# Designing an antibody against a charged, greasy patch on the protease Prp

The target is Prp, the ribosomal processing cysteine protease of Aminomonas paucivorans, and the binder is an antibody Fv made of a VH and a VL chain. Everything below, structures and outcomes alike, is computed; nothing was measured.

Target: MTSVRLFLEAGELVGLEAQGHAGFAPRGRDIVCAAVSVLVQTLELGMEDVIREPSLRIQCDPRKALRRVIWKRSDDPRVTALGETIRLALKAVAEAHPKQVCIVEVERDEANS

Starting binder: VH: EVQLQQSGPELVKPGASVKMSCKASGYFIDERRTHWVKQKPGQGLEWIGYIKAFFGLIKYNEKFKGKATLTSDKSSSTAYMELSSLTSEDSAVYYCARARLMDYWGQGTLVTVSA VL: DIVMTQSPATLSVTPGDRVSLSCRASQSISKELHWYRQKSHESPRLLIKYISYLESGIPSRFSGSGSGSDFTLSINSVEPEDVGVYYCQNKGPDGATFGSGTKLEIK

The predicted pose of the binder on its target:
């Protein structure tokens, strides 16, 4: 089971937290876990390498199978487009594979850091 | 904690090759860039290249193409750099550094090329 | 190819001084100007990214500024632990160029 928490501010993605796939699962689950991993890695690639968002923070704990990717809400339309794309794609994977991926959207107050 | 542990010092002869390692803990080695940086004694920093194996990305400073070869191994959480056809100009400390903006650095590997 | 020139080469100061380290690019660059410090016999450490953003764990006495081709790292009140060589860096899409370095000394 891979759990993904999507952090939203005013309906815009400002980060995510993925947990539950430290290393790789046996054969069948590898495909779904791989799909989630690629989407999370693509979000990181876009934010870090293409957009170069200064507020971006990427935190990993391999022992807890935890990865957190967060940034401050941005007026940059590239951030909005990338975030919405990855959010929709992750939700589609979870809808197709509900026994293997669980997604929760968490709306955050702008005062929360 | 994120840590990068590099292999020990190397004393090698001209014309030989050397392969050094950079072991990562606290993150997934293949999912972040691993940069390699050269520093000759008493001199500044010179970027060699990076590897980000998850996406198959490898880039070299043109000066080091043919000199350096970058690889990594996910199962051991280790990045490697091999330097070939060593000369005295290759005597330096070599650092590995993590992420696009080199936020964590290894302790360095001293390479001494001597006849 | 961008050349990063730092001045002065060496700066000797007294604890408590306010200091400024200069970095000049050979051509105008965008936000890809970053600062590292290397203490004697240690590896470099990232201090400031994207001109003015302090890396986590860096004291607030450090700040960065500049635009175009001229950039500055400032230390509001130098402490003895701040000695070392400071490097600016321009980061391109696929590479990086470090500046010549400024050595900060006490006394």
């Amino acid at each position: 089971m891979t759990s993904v928490r999507l952090f939203l501010e005013a309906g815009e993605l400002v980060g995510l937290e993925a947990q539950g796939h430290a290393g790789f699962a046996p054969r069948g689950r590898d495909i779904v876990c791989a799909a989630v991993s690629v989407l999370v890695q693509t979000l990181e690639l876009g934010m870090e390498d293409v957009i170069r968002e200064p507020s971006l923070r990427i935190q990993c704990d391999p022992r807890k199978a935890l990865r957190r990717v967060i940034w401050k809400r941005s007026d940059d339309p590239r951030v909005t487009a990338l975030g919405e794309t990855i959010r929709l794609a992750l939700k589609a994977v979870a809808e197709a594979h509900p026994k293997q991926v669980c997604i929760v959207e968490v709306e955050r107050d702008e005062a929360n850091s | 904690e994120v840590q990068l542990q590099q292999s020990g010092p190397e004393l090698v002869k001209p014309g030989a090759s050397v392969k050094m390692s950079c072991k990562a803990s606290g993150y997934f080695i293949d999912e972040r860039r691993t940069h390699w940086v050269k520093q000759k004694p008493g001199q500044g920093l010179e970027w060699i290249g990076y590897i980000k194996a998850f996406f198959g990305l490898i880039k070299y400073n043109e000066k080091f193409k043919g000199k350096a070869t970058l690889t990594s191994d996910k199962s051991s959480s280790t990045a490697y750099m091999e330097l070939s056809s060593l000369t005295s100009e290759d005597s330096a400390v070599y650092y590995c550094a993590r992420a696009r903006l080199m936020d964590y650095w290894g302790q360095g590997t001293l390479v001494t090329v001597s006849a | 190819d961008i050349v990063m020139t730092q001045s002065p080469a060496t700066l000797s100061v007294t604890p408590g001084d306010r200091v400024s380290l200069s970095c000049r690019a050979s051509q105008s660059i965008s936000k890809e100007l970053h600062w590292y410090r290397q203490k004697s016999h240690e590896s470099p450490r990232l201090l400031i990214k994207y001109i003015s953003y302090l890396e986590s764990g860096i004291p607030s006495r450090f700040s960065g500024s500049g635009s175009g081709s001229d950039f500055t790292l400032s230390i509001n009140s130098v402490e003895p632990e701040d000695v070392g060589v400071y490097y600016c860096q321009n980061k391109g899409p696929d590479g990086a160029t470090f500046g010549s370095g400024t050595k900060l000394e006490i006394k």

Residues are numbered sequentially along each chain, not by an antibody scheme.

The site mixes opposites. Acidic E44, E48 and D49 lie on target helices, close to basic R52, R67 and R78. Among them are greasy or flat surfaces: V38, L45, I58, P54 and P62. A binder has to answer charges of both signs while also covering the oily ground between them. In each round below, two edits are made together on the parent, the best-ranked design up to that point.

Round 1. The edits are VH R33→H in CDR-H1 and VL E32→D in CDR-L1. In the parent, VH R33 forms a salt bridge with the target's D49, and VL E32 forms one with the target's R52. The pair comes out ahead in the prediction and becomes the new parent. VH H33 now hydrogen-bonds to D49, while VL D32 keeps its salt bridge and also rests against R52. VH R100, in CDR-H3, gains a salt bridge with D49, so the acid may still have its charge answered despite the loss of R33.

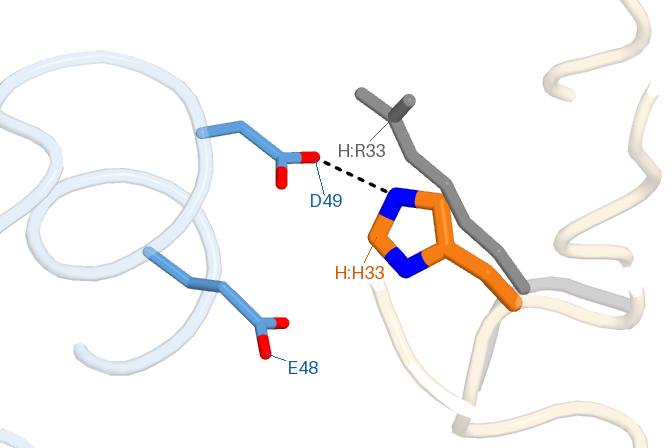
VH R33→H beside target residues E48 and D49, with the old side chain in gray, the new one in orange and the target in blue. Only one of the repeated predictions is pictured each time, with dashes for its possible hydrogen bonds; the text goes by what most predictions agree on, which may be fewer bonds.

Round 2. The edits are VH Y27→E in CDR-H1 and VL K49→Y in the framework. VH Y27 packs against the target's C60, and VL K49 only grazes P54 and L56. The modelled interface deteriorates, and the parent stays. VH E27 has just a faint touch on P62. VL Y49 does better locally, covering P54 and hydrogen-bonding to R57, but VH R100 loses its salt bridge with D49. Swapping an aromatic ring for a charged chain probably costs packing at position 27, though the two edits cannot be separated.

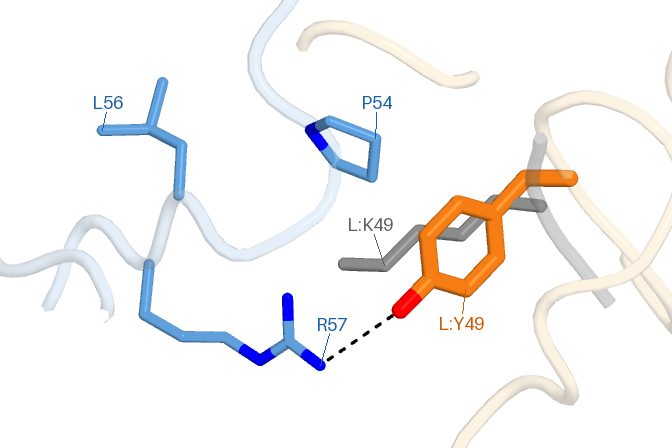
VL K49→Y near target residues P54, L56 and R57.

Round 3. The edits are VH L57→F in CDR-H2 and VL Y53→W in CDR-L2. VH L57 lies at the margin of the target's L45, and VL Y53 packs on P54. Together they are predicted to boost binding, and both carry forward in a new parent. VH F57 now packs properly on L45, and VL W53 covers S55 as well as P54. VH K52 also gains a salt bridge with D49. The likely reason is size: both new side chains offer more aromatic surface.

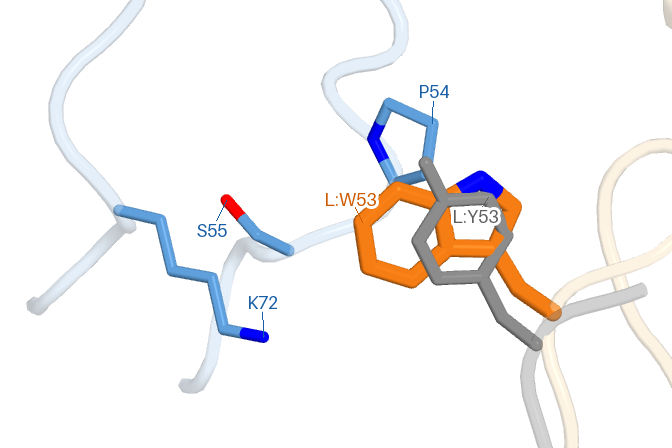
VL Y53→W over target residues P54 and S55.

Round 4. The edits are VH R32→V in CDR-H1 and VL D32→F in CDR-L1. VH R32 forms a salt bridge with the target's E48 and packs on I58, with R67's like charge nearby; VL D32 pairs with R52. The prediction puts this variant far behind, and the parent stays. The model finds no placement it trusts for either new residue, so there are no new contacts to compare. Both edits replace a charged partner with a greasy side chain, which probably leaves target charges unanswered.

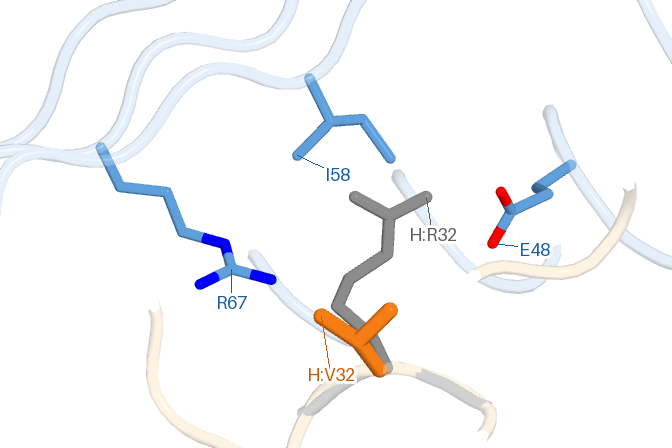
VH R32→V, laid onto the earlier design's pose, near target residues E48, I58 and R67.

Round 5. The edits are VH E31→N in CDR-H1 and VL K31→Y in CDR-L1. VH E31 hydrogen-bonds to the target's Q41 and forms a salt bridge with R67. The VL K31 side chain hydrogen-bonds to the backbone of I51 and R52, with R78's like charge close by. The prediction barely moves, and the parent stays. VH N31 keeps Q41 but loses R67, and VH R100 loses its salt bridge with D49. VL Y31 keeps the backbone hydrogen bonds without carrying a charge near R78. Perhaps these losses and that relief roughly cancel.

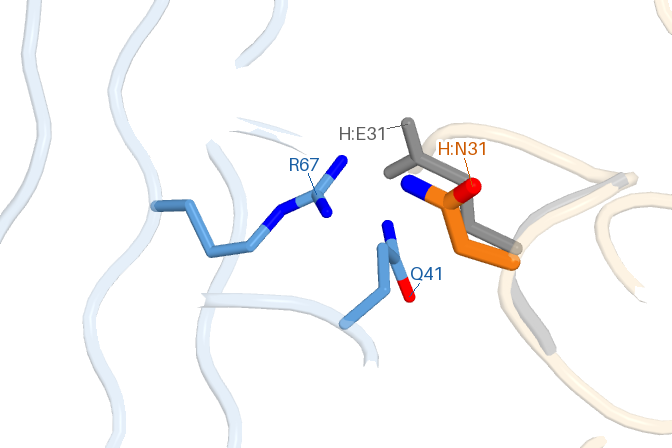
VH E31→N near target residues Q41 and R67.

Round 6. The edits are VH F57→Y in CDR-H2 and VL K49→S in the framework. VH F57 packs on the target's L45, while VL K49 skims P54 and L56. This variant comes out behind in the prediction, leaving the parent in place. VH Y57 makes only slight contact with L45, and VL S49 has no lasting contact at all. Tyrosine's polar hydroxyl may suit greasy L45 less well than plain phenylalanine, but the serine could share the blame.

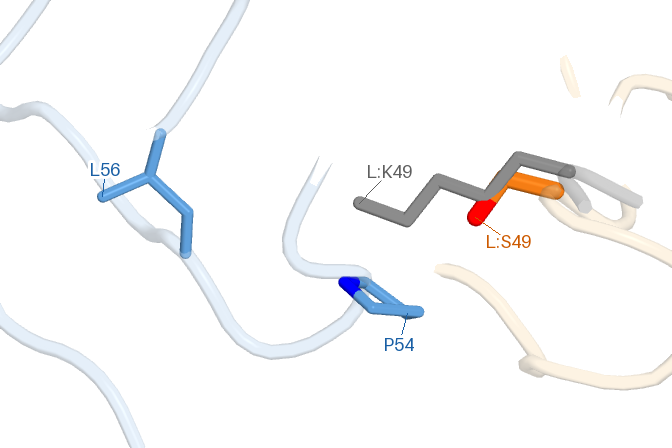
VL K49→S near target residues P54 and L56.

Round 7. The edits are VH F28→Y in CDR-H1 and VL K91→R in CDR-L3. VH F28 packs on the target's C60 and P62; VL K91 has no lasting target contact. The modelled interface improves, and the pair joins the parent. VH Y28 gives up C60 but packs on P62 and R67, and VH F54 picks up S37. VH E31 no longer packs on R67. VL R91 still makes no steady contact, so the visible changes point to position 28, where an aromatic ring with a polar group may suit a proline beside an arginine.

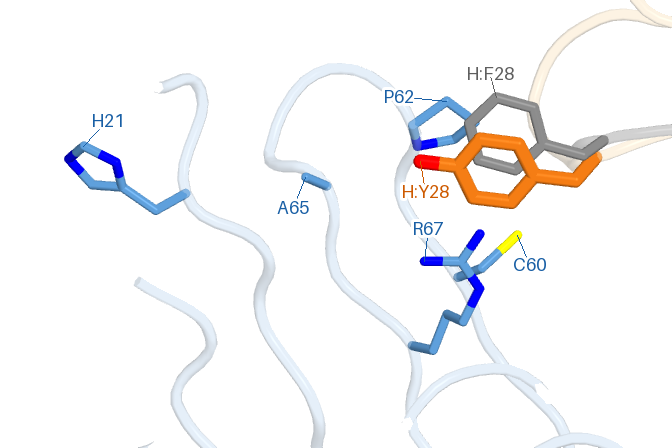
VH F28→Y near target residues C60, P62 and R67.

Round 8. The edits are VH Y28→F and VH E31→M, both in CDR-H1. VH Y28 packs on the target's P62 and R67, and VH E31 holds Q41 by a hydrogen bond and R67 by a salt bridge. The pair is predicted to diminish binding, and the parent stays. VH F28 covers C60, P62 and R67, and VH M31 still packs on Q41 and R67, but the hydrogen bond and salt bridge are gone. Methionine has no charge to offer R67, which probably matters, although the edit at 28 may contribute.

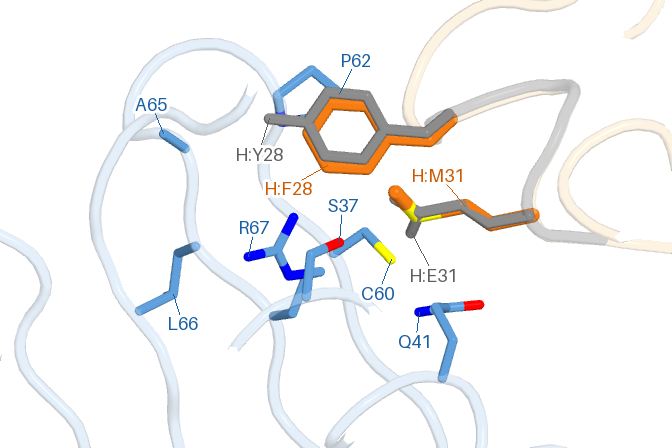
VH Y28→F and VH E31→M near target residues Q41, P62 and R67.

Round 9. The edits are VH Y28→D in CDR-H1 and VH F54→L in CDR-H2. VH Y28 rests on the target's P62 and R67, while VH F54 covers S37, V38 and Q41. The modelled interface deteriorates badly, and the parent stays. VH D28 holds nothing steadily, and VH L54 keeps only Q41. Nearby, VH E31 stops packing on Q41 and VH R32 stops packing on I58. Both edits remove an aromatic ring, a likely cause of the lost coverage.

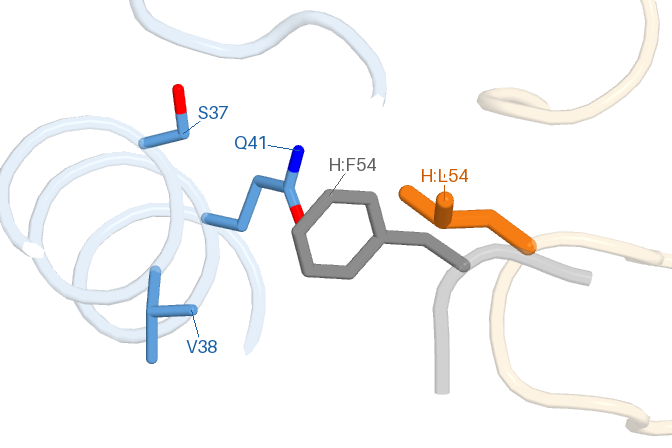
VH F54→L near target residues S37, V38 and Q41.

Round 10. The edits are VH Y27→F and VH R32→Y, both in CDR-H1. VH Y27 brushes the target's C60 and P62; VH R32 pairs with E48 and packs on I58. The variant falls behind in the prediction, so the parent remains. VH F27 touches its neighbours as lightly as before. VH Y32 keeps I58 but loses the salt bridge with E48, and VH K52 loses its own with D49. Tyrosine can cover the greasy spot but cannot supply the positive charge, a plausible reason for the drop.

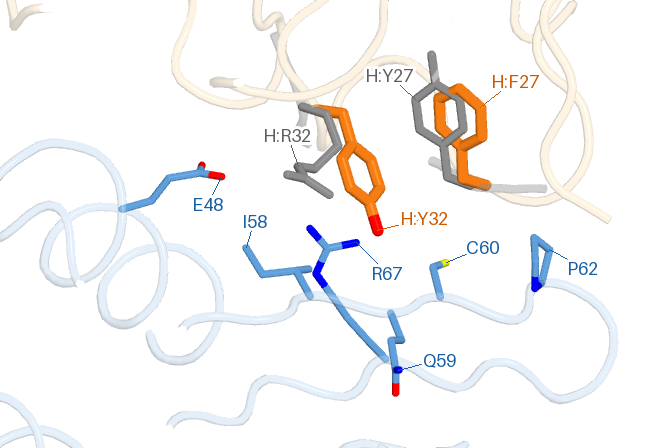
VH R32→Y and VH Y27→F near target residues E48, I58 and P62.

Round 11. The edits are VH Y28→L and VH R32→I, again in CDR-H1. VH Y28 packs on the target's P62 and R67, and VH R32 joins E48 by a salt bridge while covering I58. Predicted binding drops sharply, and the parent stays. VH L28 finds no lasting contact, VH I32 only grazes R67, and VH R100 stops packing on D49. Isoleucine is greasy but uncharged, so E48 probably goes unanswered; the leucine may add to the damage.

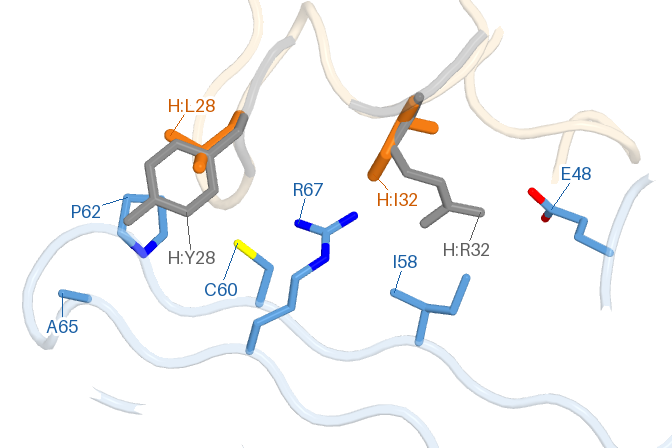
VH Y28→L and VH R32→I near target residues E48, I58, P62 and R67.

Round 12. The edits are VH R32→K in CDR-H1 and VH F54→V in CDR-H2. VH R32 pairs with the target's E48 and packs on I58; VH F54 covers S37, V38 and Q41. The prediction places this one far behind, and the parent stays. The whole binding pose shifts. VH K32 keeps its positive charge yet makes no steady contact, while VH V54 packs on Q41 and E44. VH E31 loses its hold on Q41. Valine's smaller surface may anchor the loop less well, but the shift blurs any single explanation.

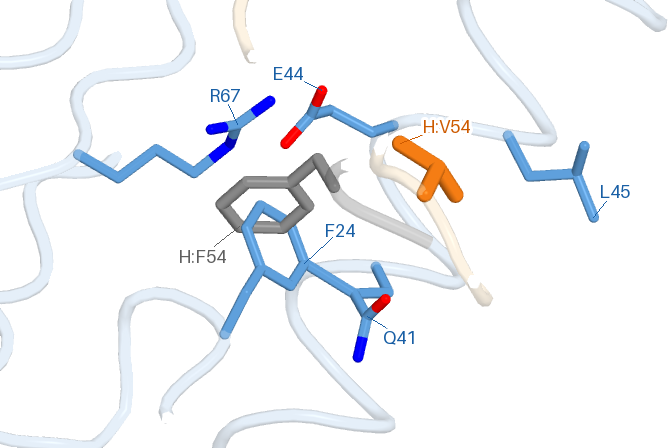
VH F54→V near target residues Q41, E44 and L45, with the old binder laid onto the new pose.

Round 13. The edits are VL D32→N in CDR-L1 and VL K49→F in the framework. VL D32 packs on the target's R52 and forms a salt bridge with it, and VL K49 grazes P54 and L56. The two versions come out level in the prediction, so the parent stays. VL N32 replaces the salt bridge with a hydrogen bond to R52, and VL F49 packs on P54. The added aromatic packing may offset the lost charge pairing.

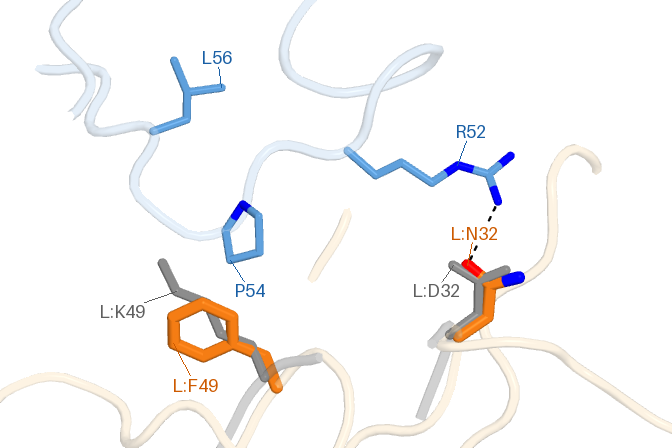
VL D32→N and VL K49→F near target residues R52, P54 and L56.

Round 14. The edits are VH R32→F in CDR-H1 and VL Y50→E in CDR-L2. VH R32 forms a salt bridge with the target's E48 and packs on I58; VL Y50 packs on R52 and P54. Predicted binding falls a long way, and the parent stays. The pose shifts again. VH F32 keeps I58 without E48, and VL E50 keeps P54 but not R52, despite its opposite charge. VH R100 also loses its salt bridge with D49. Missing positive charge at 32 is a likely factor, not an isolated one.

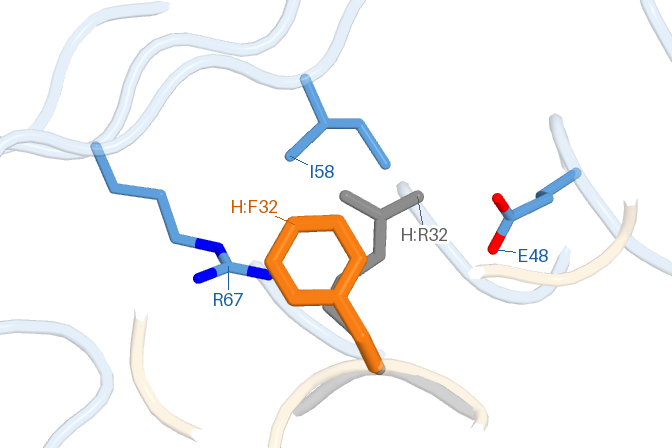
VH R32→F near target residues E48, I58 and R67.

Round 15. The edits are VH Y27→R in CDR-H1 and VL Y50→F in CDR-L2. VH Y27 lightly touches the target's C60 and P62, and VL Y50 lies against R52 and P54. This variant lands far behind in the prediction, and the parent stays. VL F50 keeps both contacts. VH R27 gains a salt bridge with D61, but VH Y28 loses R67 and VH E31 loses Q41. The new charge pair may come at the expense of its neighbours, though the contacts do not settle which edit is responsible.

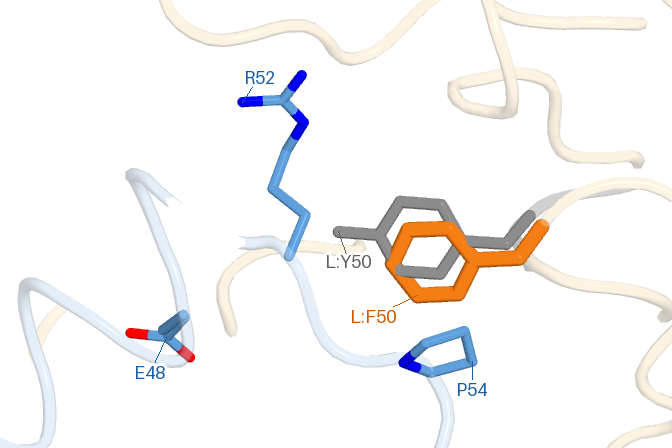
VL Y50→F near target residues R52 and P54.

Round 16. The edits are VH G26→I in CDR-H1 and VH R100→E in CDR-H3. VH G26 just reaches the target's C60 and P62. VH R100 packs on E48, D49 and R52 and forms a salt bridge with D49, with R52's like charge nearby. The modelled interface worsens severely, and the parent stays. VH I26 merely brushes P62. VH E100 packs only on E48 and sits close to D49, so repulsion between negative charges is a likely cost.

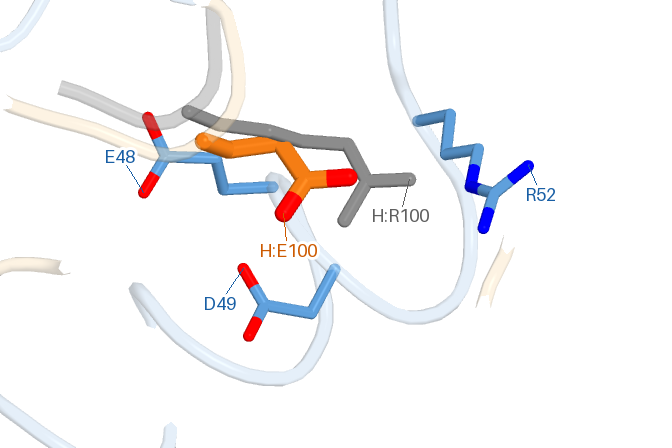
VH R100→E near target residues E48, D49 and R52.

Round 17. The edits are VH F57→N in CDR-H2 and VH R100→L in CDR-H3. VH F57 packs on the target's L45; VH R100 packs on E48, D49 and R52 and pairs with D49. The pair is predicted to diminish binding greatly, and the parent stays. VH N57 makes no lasting contact, VH L100 touches only E48, and VH K52 loses its salt bridge with D49. One edit removes greasy surface and the other a positive charge, so both may contribute.

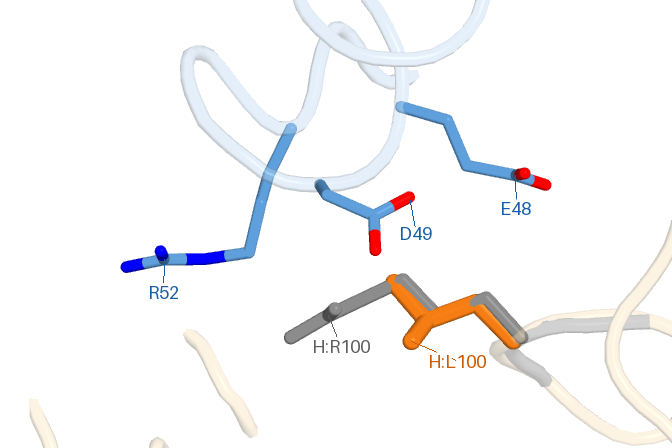
VH R100→L near target residues E48, D49 and R52.

The overall best is therefore the parent set in round 7. It carries VH F28→Y, R33→H and L57→F with VL E32→D, Y53→W and K91→R, and it is predicted to bind far better than the starting design.

Final binder: VH: EVQLQQSGPELVKPGASVKMSCKASGYYIDERHTHWVKQKPGQGLEWIGYIKAFFGFIKYNEKFKGKATLTSDKSSSTAYMELSSLTSEDSAVYYCARARLMDYWGQGTLVTVSA VL: DIVMTQSPATLSVTPGDRVSLSCRASQSISKDLHWYRQKSHESPRLLIKYISWLESGIPSRFSGSGSGSDFTLSINSVEPEDVGVYYCQNRGPDGATFGSGTKLEIK

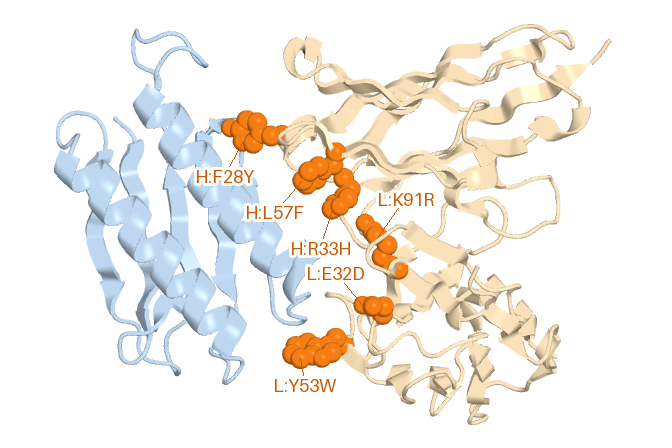
The whole final complex, with the target in pale blue, the binder in pale orange and the side chains that differ from the start as orange spheres.

What does this target want from a binder? The predictions favor positive charge facing the acidic helix. VH R32 answers E48 and covers I58, and all five replacements tried there (V, Y, I, K and F) fell behind, each alongside another edit. Even lysine did not stand in for arginine. VH R100 and K52 both pair with D49, and glutamate or leucine at 100 came with large predicted losses.

Around that core, the predictions favor aromatic side chains: VH Y28 on P62 and R67, F54 on V38 and Q41, F57 on L45, and VL W53 on P54 and S55. Smaller or more polar replacements at VH 54 and 57 always accompanied a decline. VL Y50 also packs on R52 and P54; phenylalanine kept those contacts, while glutamate lost R52.

Basic R52 and R67 are met by acids, VL D32 and VH E31. These positions look more forgiving, since asparagine at either one left the prediction about level, in company with a second edit. Greasy replacements there, phenylalanine at VL 32 and methionine at VH 31, went with worse results. The main things to avoid are an uncharged side chain facing E48, a negative one beside D49, and the loss of aromatic cover over the greasy patches. Because the edits were made in pairs, these are leanings rather than proven rules.